# Fitting a minibinder to a bacterial Mth938-like protein

The binder covers a surface made mostly of loops, where an exposed tryptophan lies among charged side chains near the chain's end. This surface belongs to the target, a bacterial Mth938-like domain-containing protein.

Target sequence: MERSPRIESVSWGRMEVEGLPAGKDFKLYPGGGREWDWNETGTRHDPGIQPADVQELLDRGATTVVLSKGMEGRLRVDPATLELLRQRDVTVHEAETTEAVRIYNELANNEPADAEPANAAPANSGSGGPRAAKPERVGGLFHSTC

Starting 70-residue minibinder: SYIYRQLRRIRRALRAGVTYEEMLDYYIEYMRLERAAKATGEETEEIVALIDELNRMMAELYEYFKRLYQ

The predicted pose of the binder on its target:
Amino acid sequence: MERSPRIESVSWGRMEVEGLPAGKDFKLYPGGGREWDWNETGTRHDPGIQPADVQELLDRGATTVVLSKGMEGRLRVDPATLELLRQRDVTVHEAETTEAVRIYNELANNEPADAEPANAAPANSGSGGPRAAKPERVGGLFHSTC
Amino acid sequence: SYIYRQLRRIRRALRAGVTYEEMLDYYIEYMRLERAAKATGEETEEIVALIDELNRMMAELYEYFKRLYQ
């Protein structure tokens, strides 16, 4: 299972993403990413990020999504989008773009190499405890202007 | 064209000096103009070039204000 690409830098109107051409807006997900074109779904700042905008992240296996609200926090998230993610048991992080990048990279860097159920073997105190049953797969929507 | 003239007006205003909030308002305005140009088939090479210039000016201005308010 391929991991989600890391975000290498962010500045006004420019993001550099591992293995992708630089750009302004991105959809990132397990195994890749691409330019996020708001016209594909008709997204606007208000009511904001739509259910259709996150569907590809879910289709690619994201179980946690990071939603960037722009460099100045002016991009909203449509309540319908949050309801869809809640119904699908998807963990959601909303933040202004700089913080959203930090959260996303932290999650992507901490994806477990092997996510297995807790070992039922007795009394071995030297290993880490049980891991979460659900694999952590991070996706995100990023908007690097306002 | 109308769109081209408005983009040039915005460029003049940004060059003359703006507050942080004015910078953001001008950004929103010229992005709406770009969207309109694409929607109506009016996106000429001159409009594309001017939008590219405005984008570069915005990146510099945003960095200036970010450092000023750090």
């Amino acid at each position: 299972m391929e991991r989600s690409p890391r975000i290498e830098s962010v500045s006004w109107g420019r993001m550099e993403v591992e293995g992708l051409p630089a750009g302004k807006d991105f959809k990132l997900y397990p195994g890749g990413g691409r330019e996020w074109d708001w016209n594909e779904t008709g997204t606007r700042h208000d009511p904001g990020i739509q259910p259709a905008d996150v569907q590809e992240l879910l289709d690619r296996g994201a179980t946690t999504v990071v939603l960037s609200k722009g460099m100045e926090g002016r991009l909203r998230v449509d309540p319908a989008t949050l309801e869809l993610l809640r119904q699908r048991d998807v963990t959601v992080h909303e933040a202004e773009t700089t913080e959203a990048v930090r959260i996303y990279n932290e999650l992507a860097n901490n994806e477990p190499a092997d996510a297995e159920p807790a070992n039922a073997a007795p009394a071995n105190s030297g290993s880490g405890g049980p891991r979460a049953a659900k694999p952590e797969r991070v996706g995100g929507l990023f908007h690097s202007t306002c | 064209s109308y769109i081209y003239r408005q983009l040039r007006r915005i460029r003049r205003a940004l060059r003359a000096g703006v507050t942080y909030e004015e910078m953001l308002d001008y950004y929103i305005e010229y992005m709406r103009l770009e969207r309109a140009a694409k929607a109506t088939g009016e996106e000429t090479e001159e409009i594309v070039a001017l939008i590219d210039e405005l984008n570069r000016m915005m990146a510099e201005l945003y960095e200036y204000f970010k450092r000023l308010y750090q």

All structures and binding effects here are computed predictions, not experimental observations. Each mutant alters the working design, the best binder so far.

## Mutant 1

Problem: In binder helix 2, Y20 hydrogen-bonds to target E72, and L24 lies against target W12, E72 and R74. In helix 3, A59 grazes that tryptophan. What do Y20->V, L24->R and A59->G do together?

Solution: The mutant is far inferior by the score, and no reliable complex is predicted. Lost packing or repulsion from target R74 may contribute, but the effects cannot be separated.

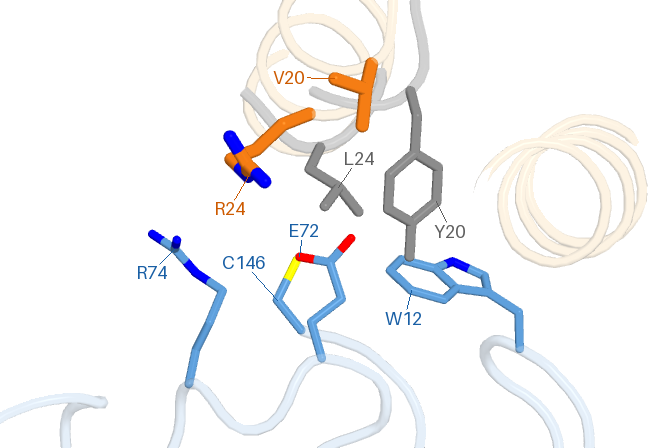
L24->R and Y20->V (old side chains gray, new orange) beside target W12, E72, R74 and C146 (blue). In every panel, a dashed line is a polar contact in that particular model; the text counts only contacts that most of the models share.

## Mutant 2

Problem: Binder A59 scarcely reaches target W12. How does A59->L fare?

Solution: It is far superior by the score and becomes the working design. Leucine rests against target W12, probably covering ring surface that alanine leaves exposed. Binder I28 also gains contact with target R74, while binder L24 leaves the tryptophan.

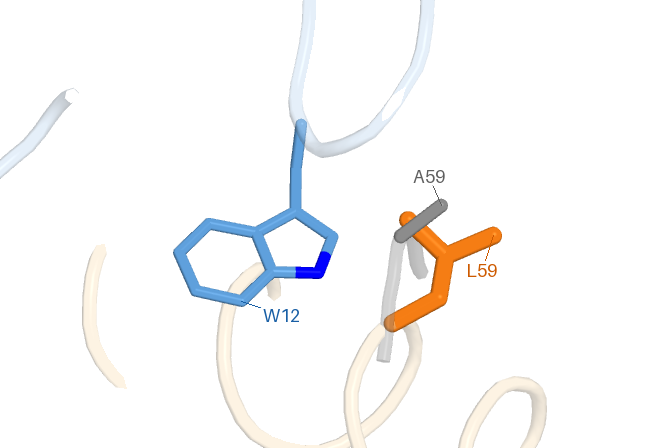
A59->L beside target W12.

## Mutant 3

Problem: Binder Y27, in helix 2, contacts target W12, T145 and C146, hydrogen-bonding to the threonine. What follows from Y27->N?

Solution: By the score, this mutant is inferior. Asparagine hydrogen-bonds to the backbone of target G13, the binder shifts, and binder E21 loses its salt bridge to target R74. In this setting, the ring seems to hold the helix in place.

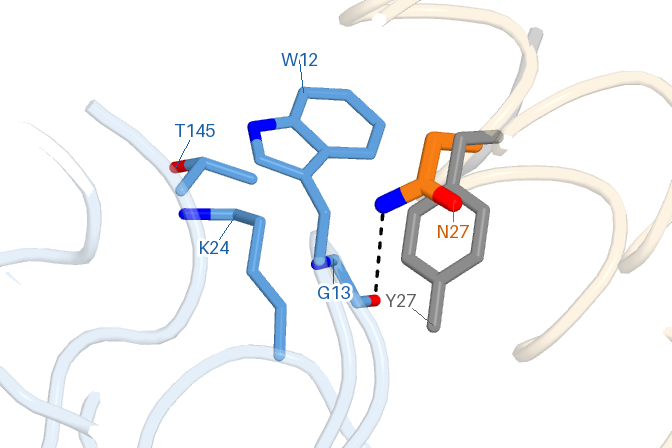
Y27->N near target W12, G13, K24 and T145, with the old binder overlaid on the new pose.

## Mutant 4

Problem: In binder helix 2, R35 contacts target W38 and N39, and K38 brushes the latter. In helix 3, Y62 lies against target W12 and hydrogen-bonds to target E72. What about R35->T, K38->H and Y62->D?

Solution: The combination is far inferior by the score, with no dependable placement. Trading a ring for a negative charge near target E72 is one plausible cause.

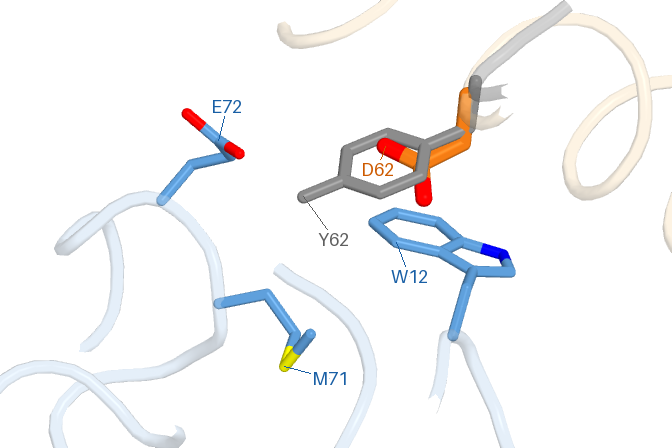
Y62->D overlaid on the earlier pose, near target W12, M71 and E72.

## Mutant 5

Problem: Binder Y20 leans on target E72 and hydrogen-bonds to it. What happens when Y20->F removes the hydroxyl?

Solution: The mutant is superior by the score and is carried forward. Phenylalanine keeps the packing, and binder L24 regains target W12. The hydrogen bond appears dispensable, perhaps because water serves the glutamate equally well.

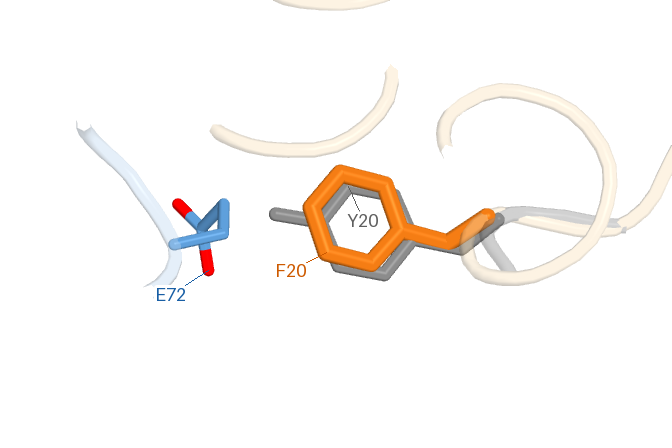
Y20->F beside target E72.

## Mutant 6

Problem: With F20 in place, binder Y27 still contacts target W12, T145 and C146. How does Y27->N fare here?

Solution: It is far inferior by the score. Asparagine again finds the backbone of target G13, and the binder sits differently, suggesting that nothing here substitutes for the ring's anchoring.

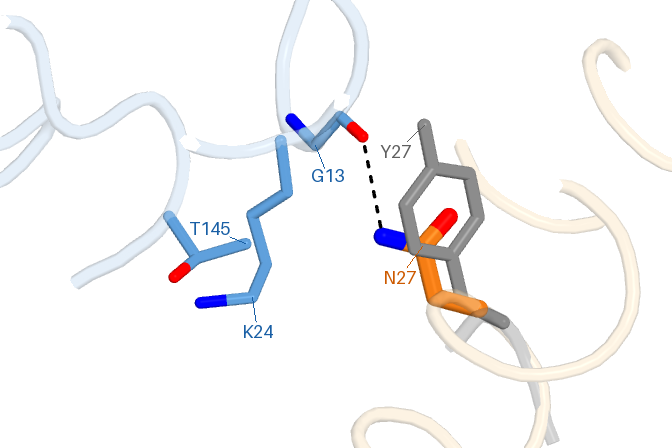
Y27->N near target G13, K24 and T145, with the old binder overlaid on the new pose.

## Mutant 7

Problem: Binder I28, in helix 2, nestles against target H45, R74 and C146. What does I28->F do?

Solution: By the score, the result is far inferior. Phenylalanine touches the same residues, but target R74 loses its packing with binder L24 and its salt bridge with binder D25. The bulkier ring probably disturbs its neighbors.

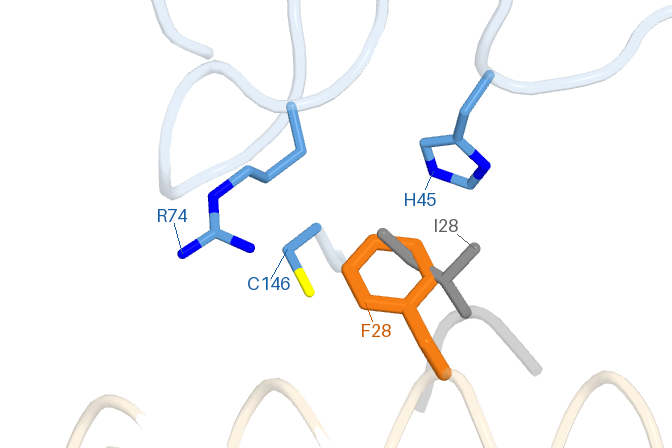
I28->F beside target H45, R74 and C146.

## Mutant 8

Problem: Binder Y62 spans target W12, M71 and E72, hydrogen-bonding to the glutamate. What is the effect of Y62->T?

Solution: Threonine is far inferior by the score and yields no reliable complex. It has a hydroxyl but presumably lacks the reach and broad face of tyrosine.

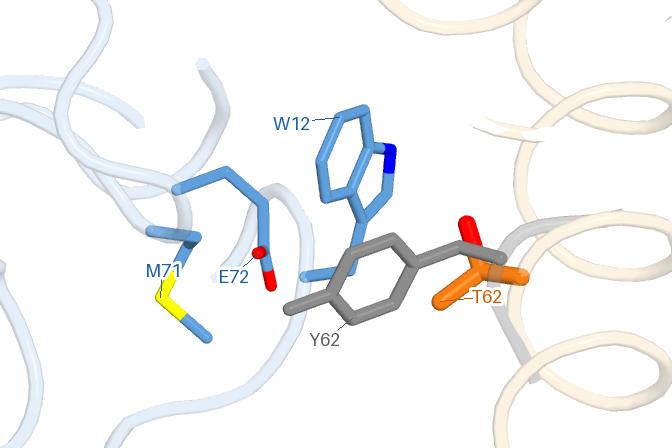
Y62->T overlaid on the earlier pose, near target W12, M71 and E72.

## Mutant 9

Problem: Binder I28 meets target H45, R74 and C146. How does I28->A compare?

Solution: This mutant is far inferior by the score, and its placement is uncertain. Alanine probably leaves a gap; taken with phenylalanine, it suggests a site with a narrow size preference.

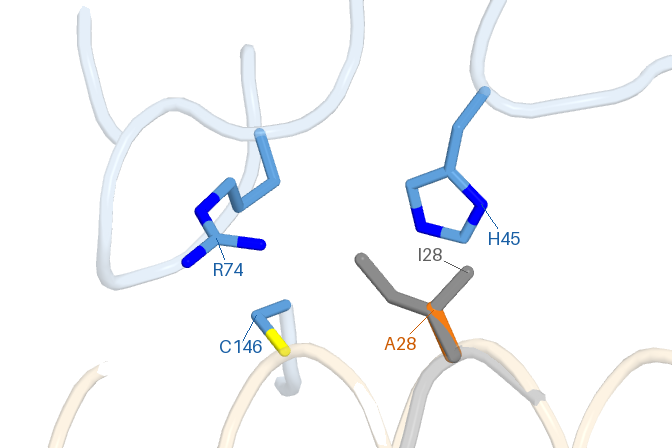
I28->A overlaid on the earlier pose, near target H45, R74 and C146.

## Mutant 10

Problem: Along binder helix 2, I28 touches target H45, R74 and C146, R32 abuts the like-charged target R44, and R35 meets target W38 and N39. What do I28->S, R32->Q and R35->T produce?

Solution: They are far inferior by the score, giving no credible docking. Shrinking position 28 could suffice, as alanine suggests, despite any relief of charge repulsion.

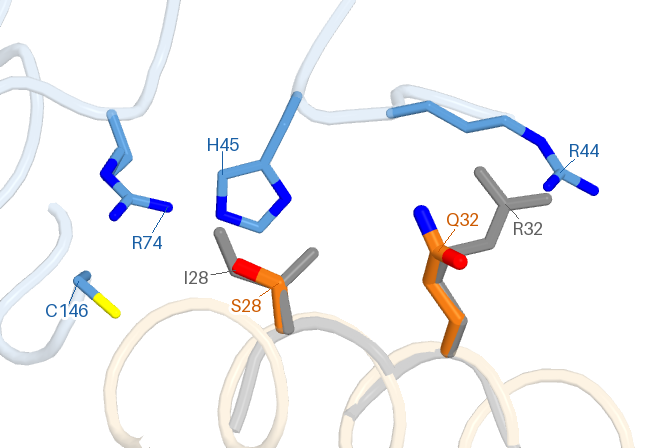
I28->S and R32->Q overlaid on the earlier pose, near target R44, H45, R74 and C146.

## Mutant 11

Problem: Binder L24 and Y27 both touch target W12 and C146, while binder R32 adjoins target R44. What follows from L24->V, Y27->D and R32->D?

Solution: By the score, the trio is far inferior, and no trustworthy arrangement emerges. Lost packing around the tryptophan may outweigh any attraction to target R44.

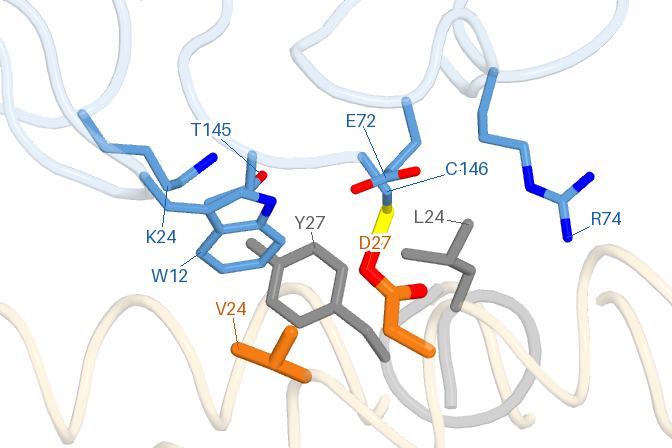
Y27->D and L24->V near target W12, K24, E72, R74, T145 and C146.

## Mutant 12

Problem: Binder L59 rests on target W12. What does L59->F change?

Solution: The mutant is about level by the score, so leucine stays. Phenylalanine makes the same contact, and aromatic character apparently adds little.

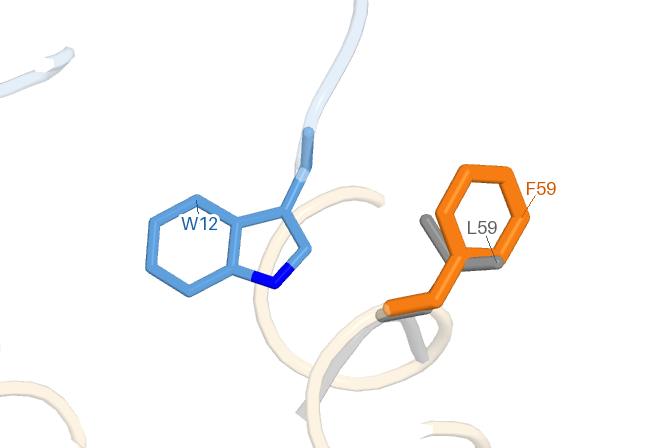
L59->F beside target W12.

## Mutant 13

Problem: Binder Y27 contacts target W12, T145 and C146. Further along helix 2, M31 touches target W38, H45 and H143, while Y69 in helix 3 has no lasting partner. How do Y27->N, M31->D and Y69->R fare?

Solution: Together they are superior by the score, and all enter the working design. Binder N27 now lies against target W12 and C146. Salt bridges join binder D31 and E34 to target K24, binder R69 to target E72, and binder K38 to target E35. These pairs may compensate for the missing ring, though no single mutation can take the credit.

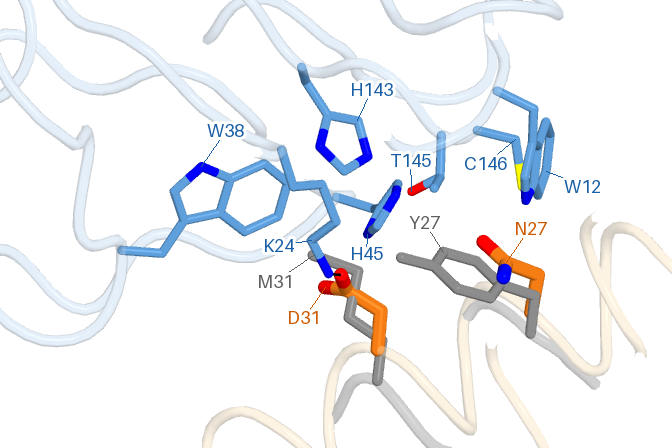
M31->D and Y27->N near target W12, K24, W38, H45, H143, T145 and C146.

## Mutant 14

Problem: Binder F20, D31 and R32 meet target E72, K24 and R44, respectively. What comes of F20->L, D31->E and R32->A?

Solution: The score is essentially unchanged, and the working design stands. Leucine only skims target E72, and alanine has no stable contact. Glutamate keeps the bridge to target K24 and hydrogen-bonds to target T145, so gains and losses may cancel.

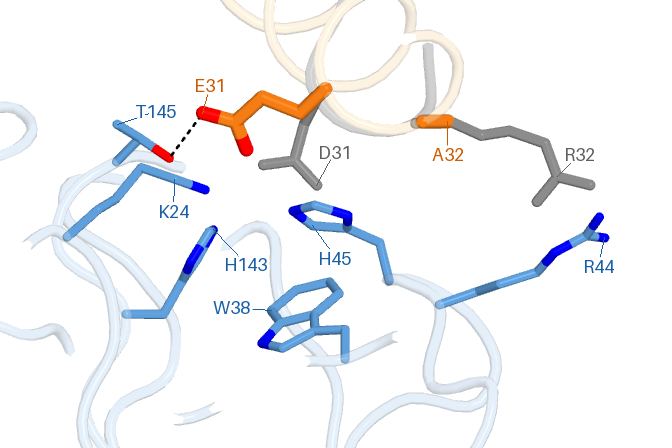
D31->E and R32->A near target K24, W38, R44, H45, H143 and T145.

## Mutant 15

Problem: Binder E21 and R69 form salt bridges with target R74 and E72, respectively, and binder L59 covers target W12. What about E21->R, L59->V and R69->K?

Solution: The mutant is comparable by the score and is not kept. Both bridges disappear, the new arginine faces a like charge, and valine hardly reaches the tryptophan. Binder N27 gains hydrogen bonds to target T145 and C146, but the contacts do not fully explain this tolerance.

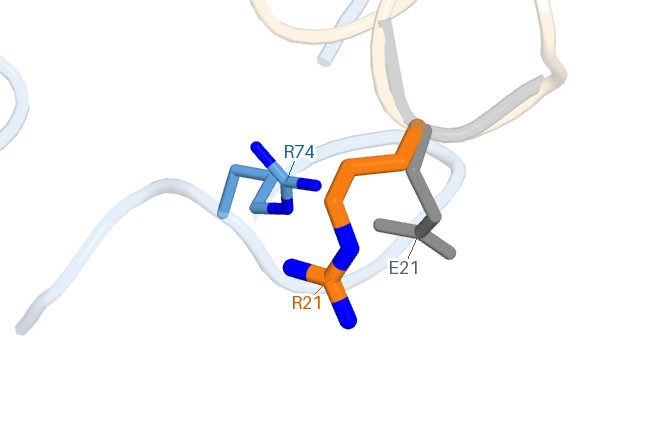
E21->R beside target R74.

## Mutant 16

Problem: Binder F20 touches target E72, while binder D31 and E34 pair with target K24. What do F20->Y, D31->H and E34->Q do?

Solution: This set is far inferior by the score. Tyrosine recovers its hydrogen bond, histidine merely leans on target K24, and glutamine has no steady partner. Removing both acids probably hurts, although tyrosine, already inferior to phenylalanine here, may contribute.

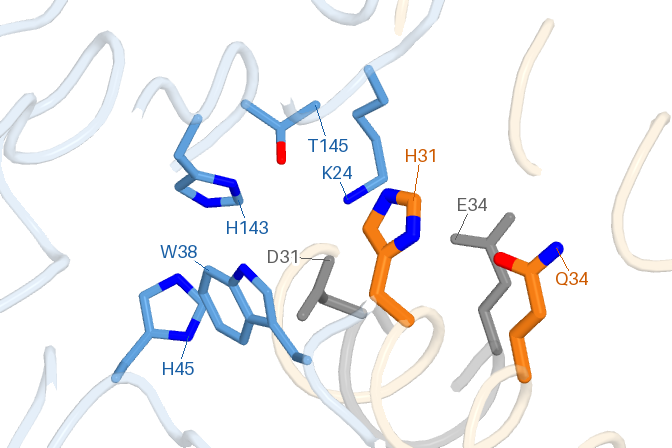
D31->H and E34->Q near target K24, W38, H45, H143 and T145.

## Mutant 17

Problem: Binder L59 sits against target W12. How does L59->Y compare?

Solution: The two are roughly equal by the score, and leucine remains. Tyrosine preserves the contact, suggesting that this position accepts several large side chains.

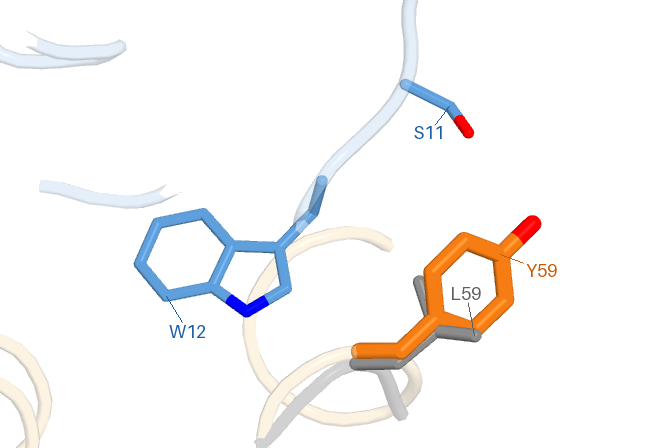
L59->Y beside target S11 and W12.

## Mutant 18

Problem: Binder K38 forms salt bridges with target E35 and D37. What follows from K38->R?

Solution: By the score it is a near tie, and lysine stays. Arginine pairs only with target E35, and binder E34 loses target K24. Those two lost bridges seem to matter little.

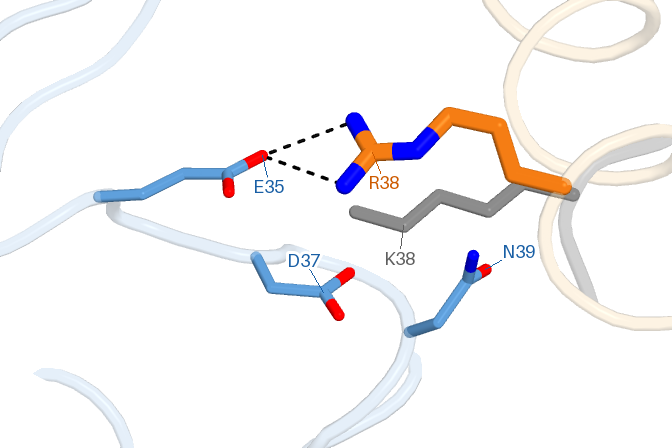
K38->R beside target E35, D37 and N39.

## What the target wants

The best design is mutant 13, far superior to the start by the score, with a confidently predicted interface. It carries Y20->F, Y27->N, M31->D, A59->L and Y69->R.

Final sequence: SYIYRQLRRIRRALRAGVTFEEMLDYNIEYDRLERAAKATGEETEEIVALIDELNRMMLELYEYFKRLRQ

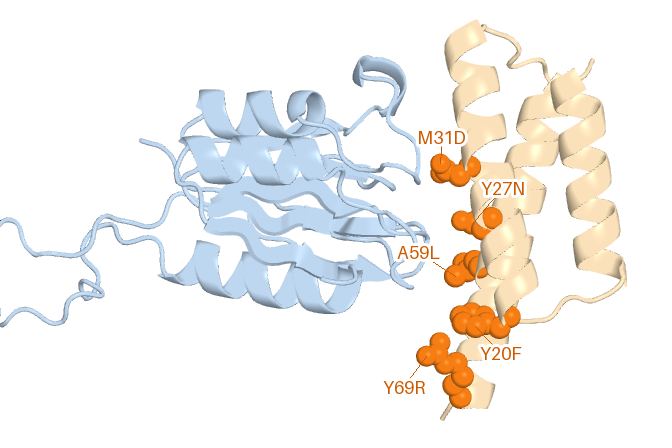
The final complex, with the target pale blue, the binder pale orange and side chains that differ from the start as orange spheres.

The predictions favor a nonpolar cradle for target W12, formed by binder M23, L24, M58, L59 and Y62. Position 62 prefers tyrosine to threonine, and position 59 takes leucine, phenylalanine or tyrosine over alanine. Binder position 28 favors isoleucine against target H45 and R74, and position 20 favors phenylalanine over tyrosine beside target E72.

Around this core, the predictions appear to favor an acid at binder position 31 facing target K24, although that evidence comes from combined mutations. The salt bridges from binder positions 21 and 69 seem more negotiable. The predictions disfavor shrinking binder Y62, making I28 much larger or smaller, and replacing Y27 with asparagine without the accompanying charged residues.